Mutations in a minibinder designed against a putative thioesterase domain

The target is a putative thioesterase domain-containing protein, possibly one domain of it, with the sequence: MSTTERHTLARKLVNFMRDEIPLAQTMDLNLHECDEEHLALVAPLSPNINDKGCAFGGSLVSVMTLNGWSLVELELRMRGLECDVFVGESTVRYLEPVWSDFVSEARLADGADWRTFFSTLATRGRARIEVSCRVPGTSEKPAATLEGRFVAKRRSPDAV

The starting design is a helical minibinder of 94 residues: GEEDDDEFFERILPKFMQFALNANPELKKQYDEWKEEGEENGNKDEARKELHKKLFGEDATKEEIMKLFKELLKQYEEDGDEEEAEKLKELLSQ

The two are predicted to dock like this:
């Protein structure tokens, strides 16, 4: 499948999130970048500011969670699979204040792979996958990280 | 123990495919459609090849298939699907 097709679906997915998730609209979440290995979302600082003038931790975790969710959802949509996708658990670390508009970058966690995920989904009707998200900081180290475990469940076909 | 890798996979893959079909009615329905198409086209292997592709993807190595078996077992166990986990363990045992 082409990079253009993936980007088109990623735009549609971000628009879907903004239309259906009021918090995504309030955070002013947008598509930043995508390719076969990662998906990045961007949010402006202004609607996501805390009482100190830097990014609110609740916004950071929300953007990273939606970013990880979106990585999985995008891959499912690329294959035409109808699933409900949930975050099962996550660990967030806040390492540095964020004083600007910020990006969240999502990739599969080390050791995770799409082949195993889709084979498991085909066999069981549900599958888990680990995703790593990061918000870049002022150095090579990230300002925030999320390690998340996402679950996709195939929808049962309705009678009729 | 005297079975080499090729003999192991020749024995195991048909059993795993049957396990997957028994465990997943939607996959079974798709498999039956592939069988019907293969019969119409005179291709007896079509359904098996399509199922292999669906379960493992194209060009999966033996190592990748074994990784899948281990991950499947892990996920069955994590969900408390003890019957399926035991069937898979038994299928994979030597």
């Amino acid at each position: 499948m082409s990079t253009t097709e993936r980007h088109t679906l990623a735009r549609k997915l971000v628009n879907f999130m903004r239309d259906e998730i009021p918090l995504a609209q309030t955070m002013d979440l947008n598509l930043h970048e995508c390719d076969e290995e990662h998906l990045a979302l961007v949010a402006p600082l202004s609607p996501n500011i805390n009482d100190k003038g830097c990014a609110f931790g609740g916004s950071l975790v929300s953007v990273m969670t939606l970013n990880g969710w979106s990585l999985v959802e995008l891959e499912l949509r690329m294959r035409g699979l109808e699933c409900d996708v949930f975050v099962g658990e996550s660990t967030v670390r806040y390492l540095e204040p964020v004083w600007s508009d910020f990006v969240s970058e999502a990739r599969l966690a080390d050791g995770a792979d799409w082949r195993t995920f889709f084979s498991t989904l085909a066999t069981r009707g549900r599958a888990r996958i680990e995703v790593s998200c990061r918000v870049p900081g002022t150095s090579e180290k990230p300002a925030a990280t999320l390690e998340g475990r996402f679950v996709a469940k195939r929808r049962s076909p309705d009678a009729v | 123990g005297e079975e080499d890798d090729d003999e192991f996979f020749e024995r195991i893959l048909p059993k795993f495919m049957q396990f997957a079909l028994n465990a997943n009615p939607e996959l079974k329905k798709q498999y039956d459609e592939w069988k019907e198409e293969g019969e119409e086209n005179g291709n007896k292997d079509e359904a098996r090849k399509e199922l292999h592709k669906k379960l493992f993807g194209e060009d999966a190595t033996k190592e990748e298939i074994m990784k899948l078996f281990k991950e499947l077992l892990k996920q069955y166990e994590e969900d408390g699907d003890e019957e399926e986990a035991e069937k898979l363990k038994e299928l994979l045992s030597q």

The site comprises a target helix spanning R115 to R124, strands bearing R126, R128, R149 and R154, and loops that include G111, D113, P157 and D158. The binder meets it mainly through helices 3 and 4. All structures and binding outcomes here are computed predictions, not experimental measurements. Mutations always refer to the binder, and each variant is made from and compared with the best design so far, initially the starting design.

F19S replaces a helix 1 phenylalanine that grazes target T123. The variant looks like a worse predicted binder than the starting design. S19 makes no lasting contact with the target, and binder A60 leaves target R115, although binder Q75 gains a hydrogen bond to R124. The large ring may support the binder's fold more than it serves the interface directly.

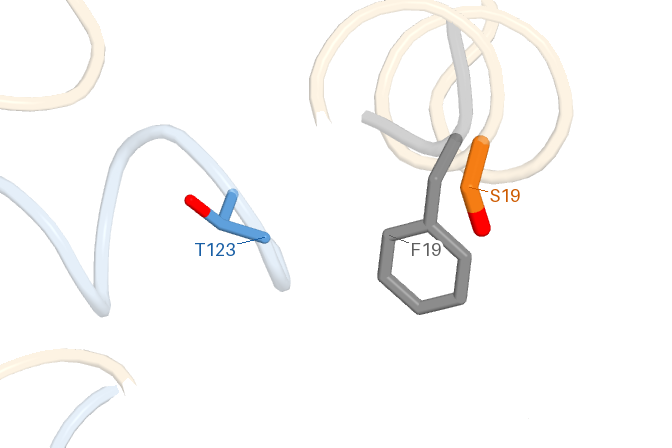
F19S beside target T123, with the old side chain gray, the new one orange and target residues blue, as in all close-ups. Here and below, any dashes link polar atoms that lie close in one sampled model; the discussion ignores those that don't recur across predictions.

N24D and D79Q alter a loop asparagine that hydrogen-bonds to the backbone of target A122 and a helix 4 aspartate that forms salt bridges with target R124, R126 and R128. Here the prediction is that binding is sharply down. The complex cannot be modelled reliably. Removing the charge at 79 or the amide hydrogen-bond donor at 24 could each be responsible.

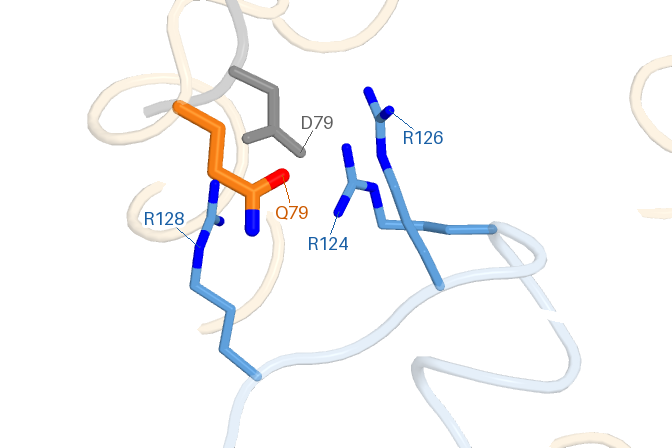
D79Q with target R124, R126 and R128, the variant laid onto the earlier design's pose.

D81G removes a loop aspartate that pairs with target R124 and R126. The predicted outcome for engagement of the target is a loss. G81 has no persistent target contact, and binder Q75 trades its hydrogen bond to the R128 backbone for one to R124. The carboxylate probably helps offset these clustered positive charges, and glycine may also loosen the loop.

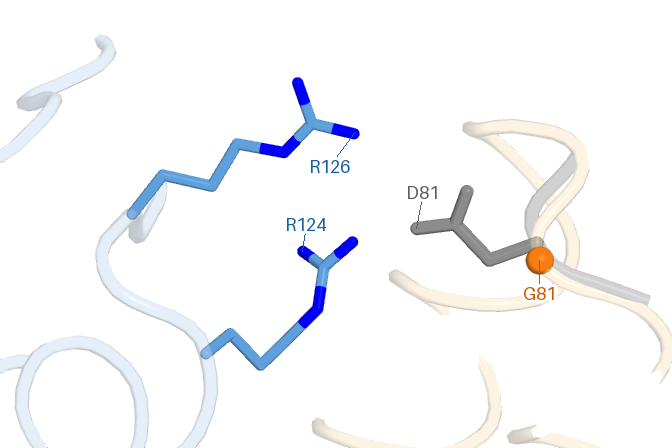
D81G with target R124 and R126.

L72R and Y76K change neighboring turns of helix 4, where the leucine rests against target T120, T123 and R124 and the tyrosine against R124. This variant is predicted to bind far worse than the best design so far. No dependable arrangement of the two proteins emerges. Both mutations bring positive charge toward R124 in place of a packing side chain, a likely mismatch, although their effects cannot be separated.

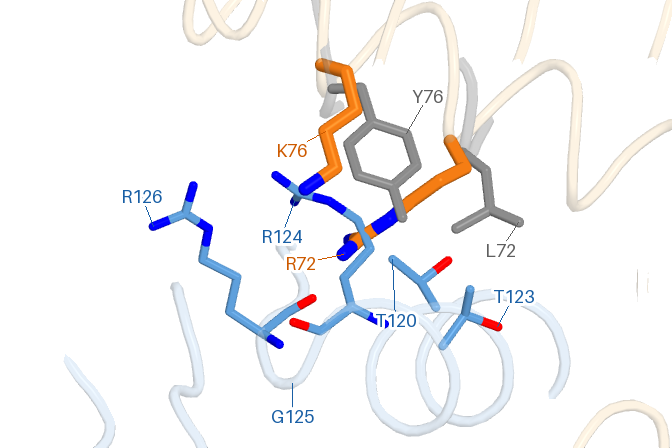
L72R and Y76K with target T120, T123 and R124 to R126, the variant laid onto the earlier design's pose.

E71T and Y76L replace helix 4 residues that lie against target T116 and R124, respectively. Predicted binding is flat, and the starting design is retained. T71 and L76 keep the same partners. This suggests that neither the charge at 71 nor the aromatic ring at 76 is essential, provided the side chains still cover those surfaces.

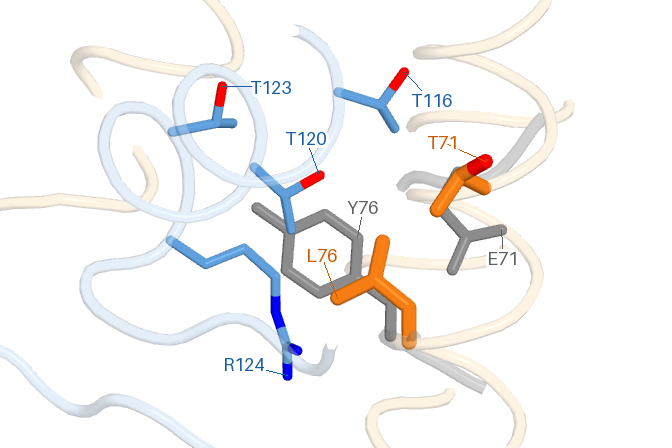
E71T and Y76L with target T116, T120, T123 and R124.

E26D and Q30E fall in helix 2, where E26 only brushes target P157 and Q30 has no regular partner on the target. The modelled result is an improvement in engagement, and both mutations are carried forward. D26 now sits against P157, while E30 still makes no stable contact. The shorter aspartate may fit the proline better, or the added negative charge may suit an arginine-rich target from a distance.

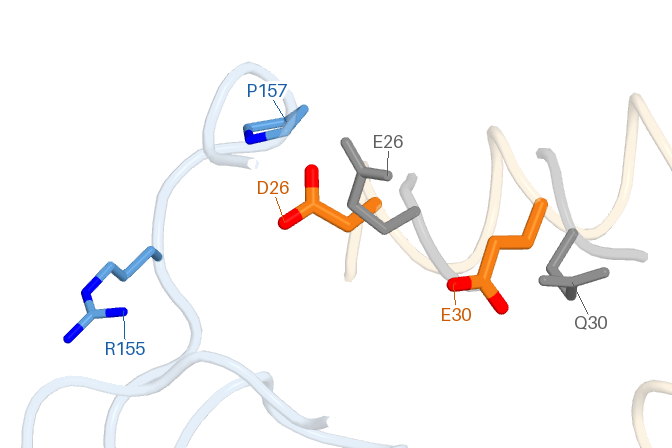
E26D and Q30E with target R155 and P157.

D59G and L68I change a loop aspartate with no consistent target contact and a helix 4 leucine that touches target S119. The variant looks like a better predicted binder and becomes the best design so far. I68 contacts R115 and T116 as well as S119, G59 lightly touches R115, and the backbone of binder E58 gains a hydrogen bond to R115. Binder F16 and L55 lose contact with T123 and A122, respectively. The branched isoleucine may fit the target helix better, and glycine may let the loop settle against R115, but neither is tested alone.

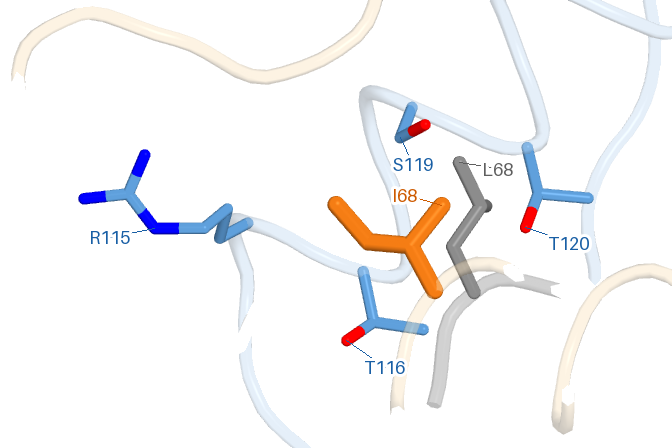
L68I with target R115, T116, S119 and T120.

A60Y and D79W put aromatic rings in place of a loop alanine that meets target R115 and the aspartate bridging R124, R126 and R128. Binding is predicted to fall steeply. The model finds no trustworthy placement for the binder. Tyrosine may crowd R115, and tryptophan adds bulk while giving up the charge that complements the arginines.

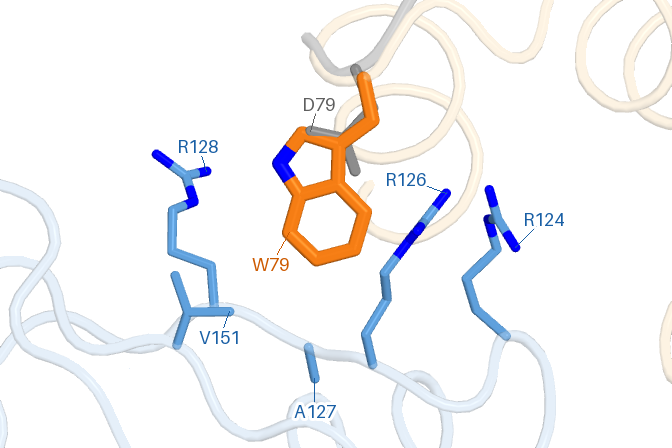
D79W with target R124, R126, A127, R128 and V151.

L55M and E64A affect a helix 3 leucine whose backbone hydrogen-bonds to target S119 and a helix 4 glutamate that lies along R115 and forms a salt bridge with it. The computed outcome is a large loss of engagement. M55 keeps the backbone bond, but A64 hardly reaches R115, and binder L72 loses contact with T120. The missing salt bridge is a plausible cause, though the methionine may contribute.

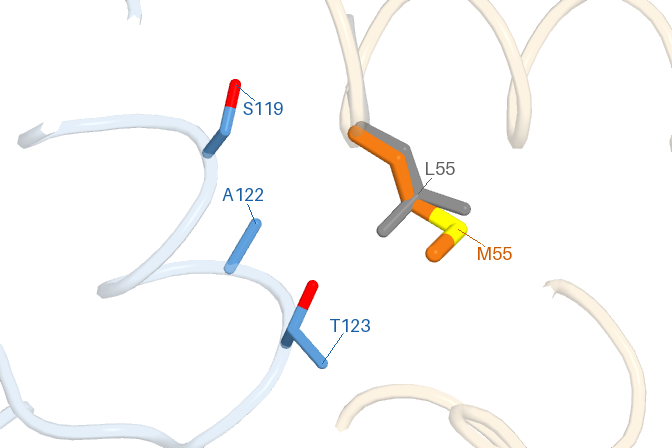
L55M with target S119, A122 and T123.

K29S and D79A remove the salt bridge from helix 2 to target D158 and those from helix 4 to R124, R126 and R128. The variant is expected to bind worse than the best design so far. S29 has no sustained target contact, and A79 only skims R124. Lost charge pairing at either location could account for the decline.

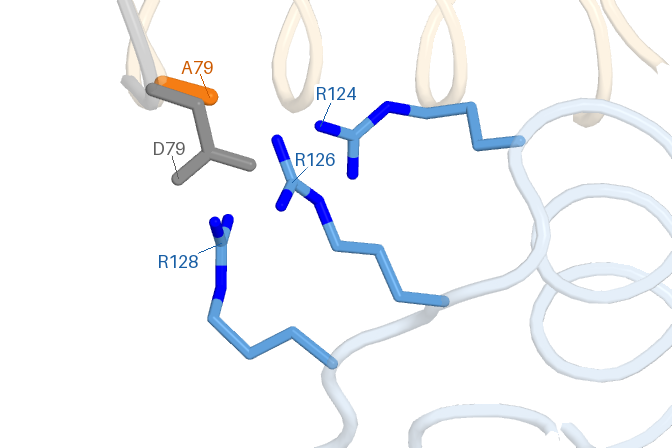
D79A with target R124, R126 and R128.

G59L enlarges the loop glycine that lightly touches target R115. The prediction for binding is a steep drop. The binder's position on the target becomes uncertain. The loop may need a backbone shape that glycine adopts easily and leucine resists, which would also fit the earlier gain with D59G and L68I.

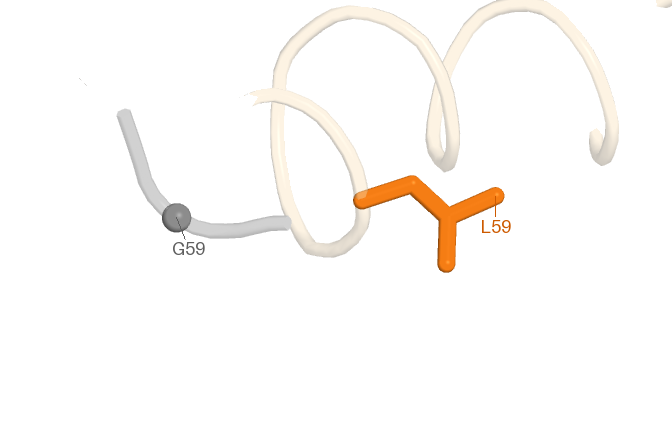
G59L, the variant laid onto the earlier design's pose, with no target residue close enough to draw.

G1S changes the binder's first residue, which has no lasting contact with the target. Predicted engagement improves, and this variant becomes the best design so far. S1 makes no lasting contact either, so the interface offers no explanation for the gain.

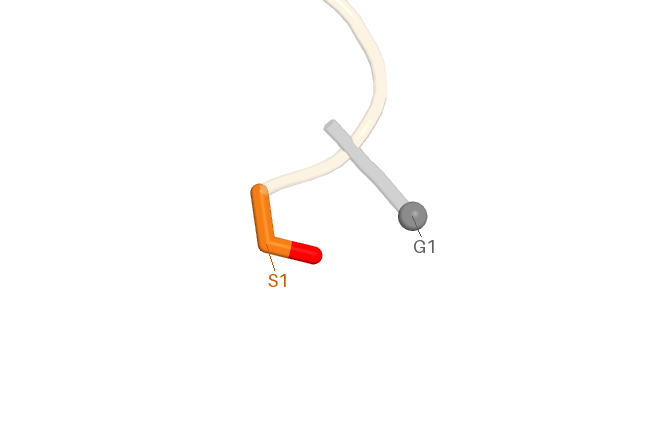
G1S, the old binder laid onto the new pose, with no target residue close enough to draw.

E64R and E78L replace helix 4 glutamates, the first paired with target R115 and the second with R128 and R149. This looks like a far worse binder in the prediction. R64 forms a salt bridge with D113 and a hydrogen bond to T116, but puts its positive charge beside R115. L78 rests on R128 with no charge to offer. Binder L55 gains contact with T123, while A60 and I68 leave R115 and K67 loses its hydrogen bond to the G111 backbone. The new interactions seem a poor exchange for acids facing arginines.

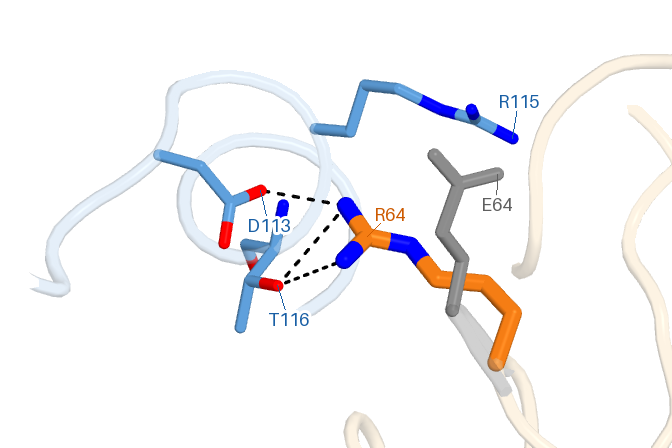
E64R with target D113, R115 and T116.

E40K reverses the charge of a helix 2 residue that has no regular target contact. Predicted binding is essentially level, and the mutation is not kept. K40 also stays clear of the target, suggesting that charge matters little this far from the interface.

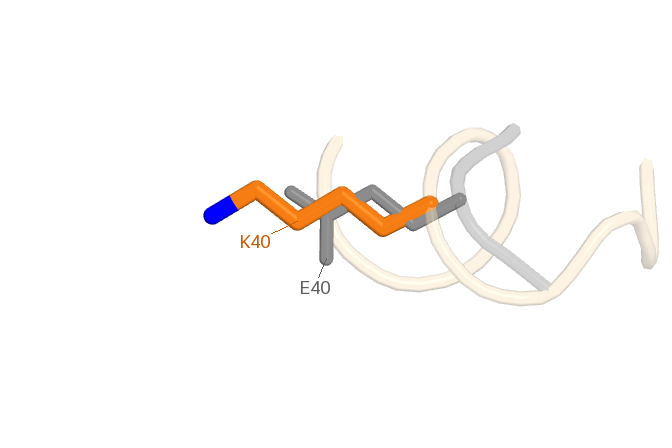
E40K, with no target residue close enough to draw.

D79S alters only the aspartate that pairs with target R124, R126 and R128. The predicted effect on engagement is a large loss. S79 hydrogen-bonds to R124 but cannot form the salt bridges, and binder K74 now lies near the like-charged R128. This single mutation points to the carboxylate as important, consistent with every earlier replacement at 79. The contacts do not explain why the variant with K29S and D79A loses less.

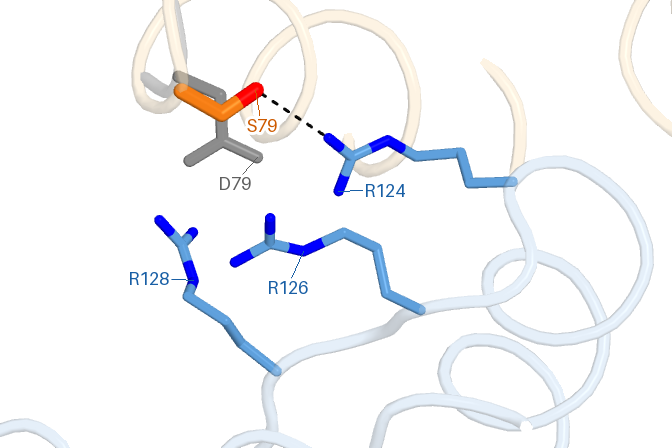
D79S with target R124, R126 and R128.

L55S and E64D shorten the leucine whose backbone bonds to target S119 and the glutamate that pairs with R115. The variant is predicted to bind far worse than the best design so far. Both interactions nevertheless survive. Binder F16 gains contact with T123, the G57 backbone bonds to R115, Q75 bonds to R124, and K54 moves away from R154. These contacts do not account for the loss. Leucine may be needed to support helix 3, or the reach of glutamate may matter along with its charge.

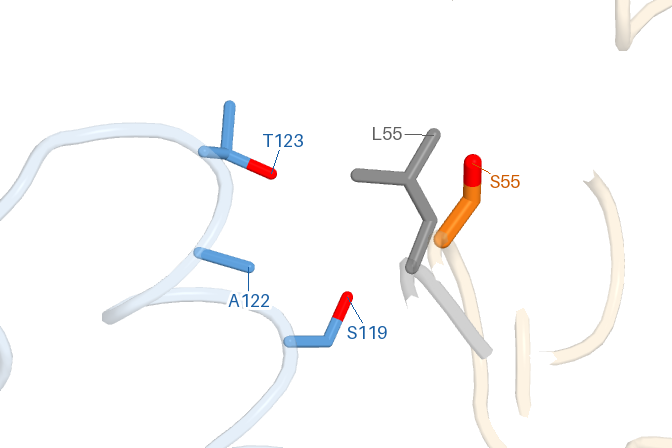
L55S with target S119, A122 and T123.

K54A removes a helix 3 lysine that sits near the like-charged target R154. Binding is predicted to be down. A54 makes only slight contact with A122. Relieving an apparent repulsion therefore does not help, and the contacts leave the reason open; the lysine may have a role within the binder.

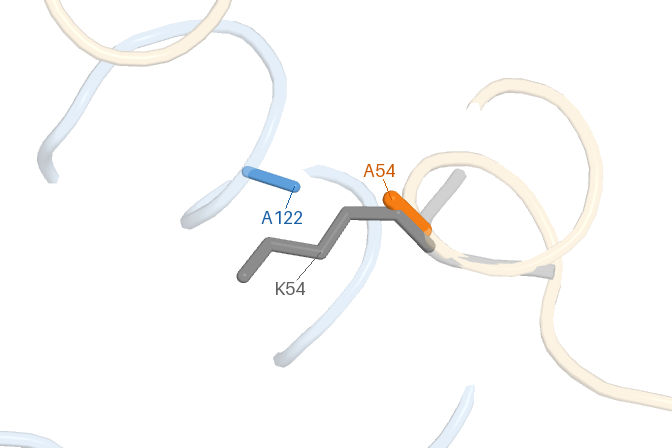
K54A with target A122.

E58R and I68R replace a loop glutamate whose backbone bonds to target R115 and the isoleucine seated against R115, T116 and S119. The modelled outcome is a severe loss of engagement. No reliable complex is obtained. Both arginines would bring positive charge near R115, and R68 would also have to fit a space occupied by a compact nonpolar side chain.

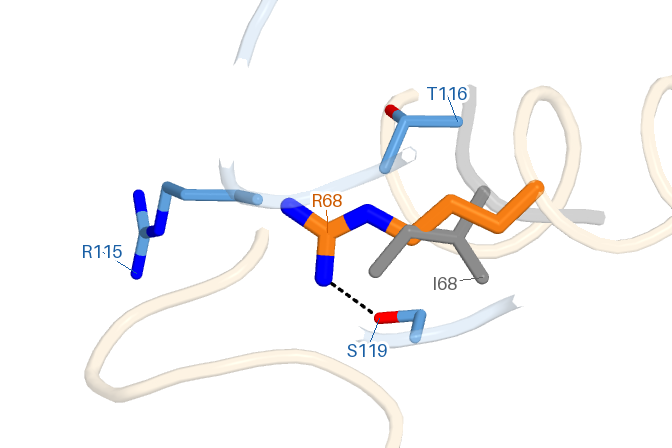
I68R with target R115, T116 and S119.

The best design overall carries G1S, E26D, Q30E, D59G and L68I. It is predicted to bind far better than the starting design, and its interface is modelled with confidence. Its sequence is: SEEDDDEFFERILPKFMQFALNANPDLKKEYDEWKEEGEENGNKDEARKELHKKLFGEGATKEEIMKIFKELLKQYEEDGDEEEAEKLKELLSQ

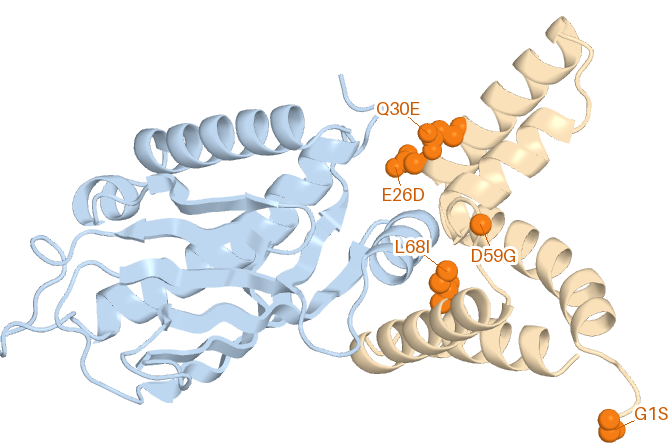
The final complex, with the target pale blue, the binder pale orange and side chains that differ from the start as orange spheres.

For this target, the predictions favor a binder that meets the arginines with acidic side chains. The clearest case is D79, facing target R124, R126 and R128, supported by D81 beside R124. E64 against R115 and E78 against R128 and R149 also appear worth keeping, although they are changed only alongside other mutations. Basic binder residues have partners where the target is acidic, with K67 at D113 and K29 at D158.

Along the target helix, the predictions favor nonpolar packing from I68 and L72, with tyrosine or leucine at 76 and some latitude at 71. Backbone hydrogen bonds run from binder L55 to S119 and from F56 and E58 to R115, and the adjoining loop fares best with G59 and A60. At the edge, binder N24 bonds to the A122 backbone and D26 rests on P157. The predictions argue against neutralizing the acids that face arginines, adding positive charge near R115 or R124, putting bulky residues in the loop at 59 and 60, and trimming F19 or K54 merely because their target contacts look weak or unfavorable.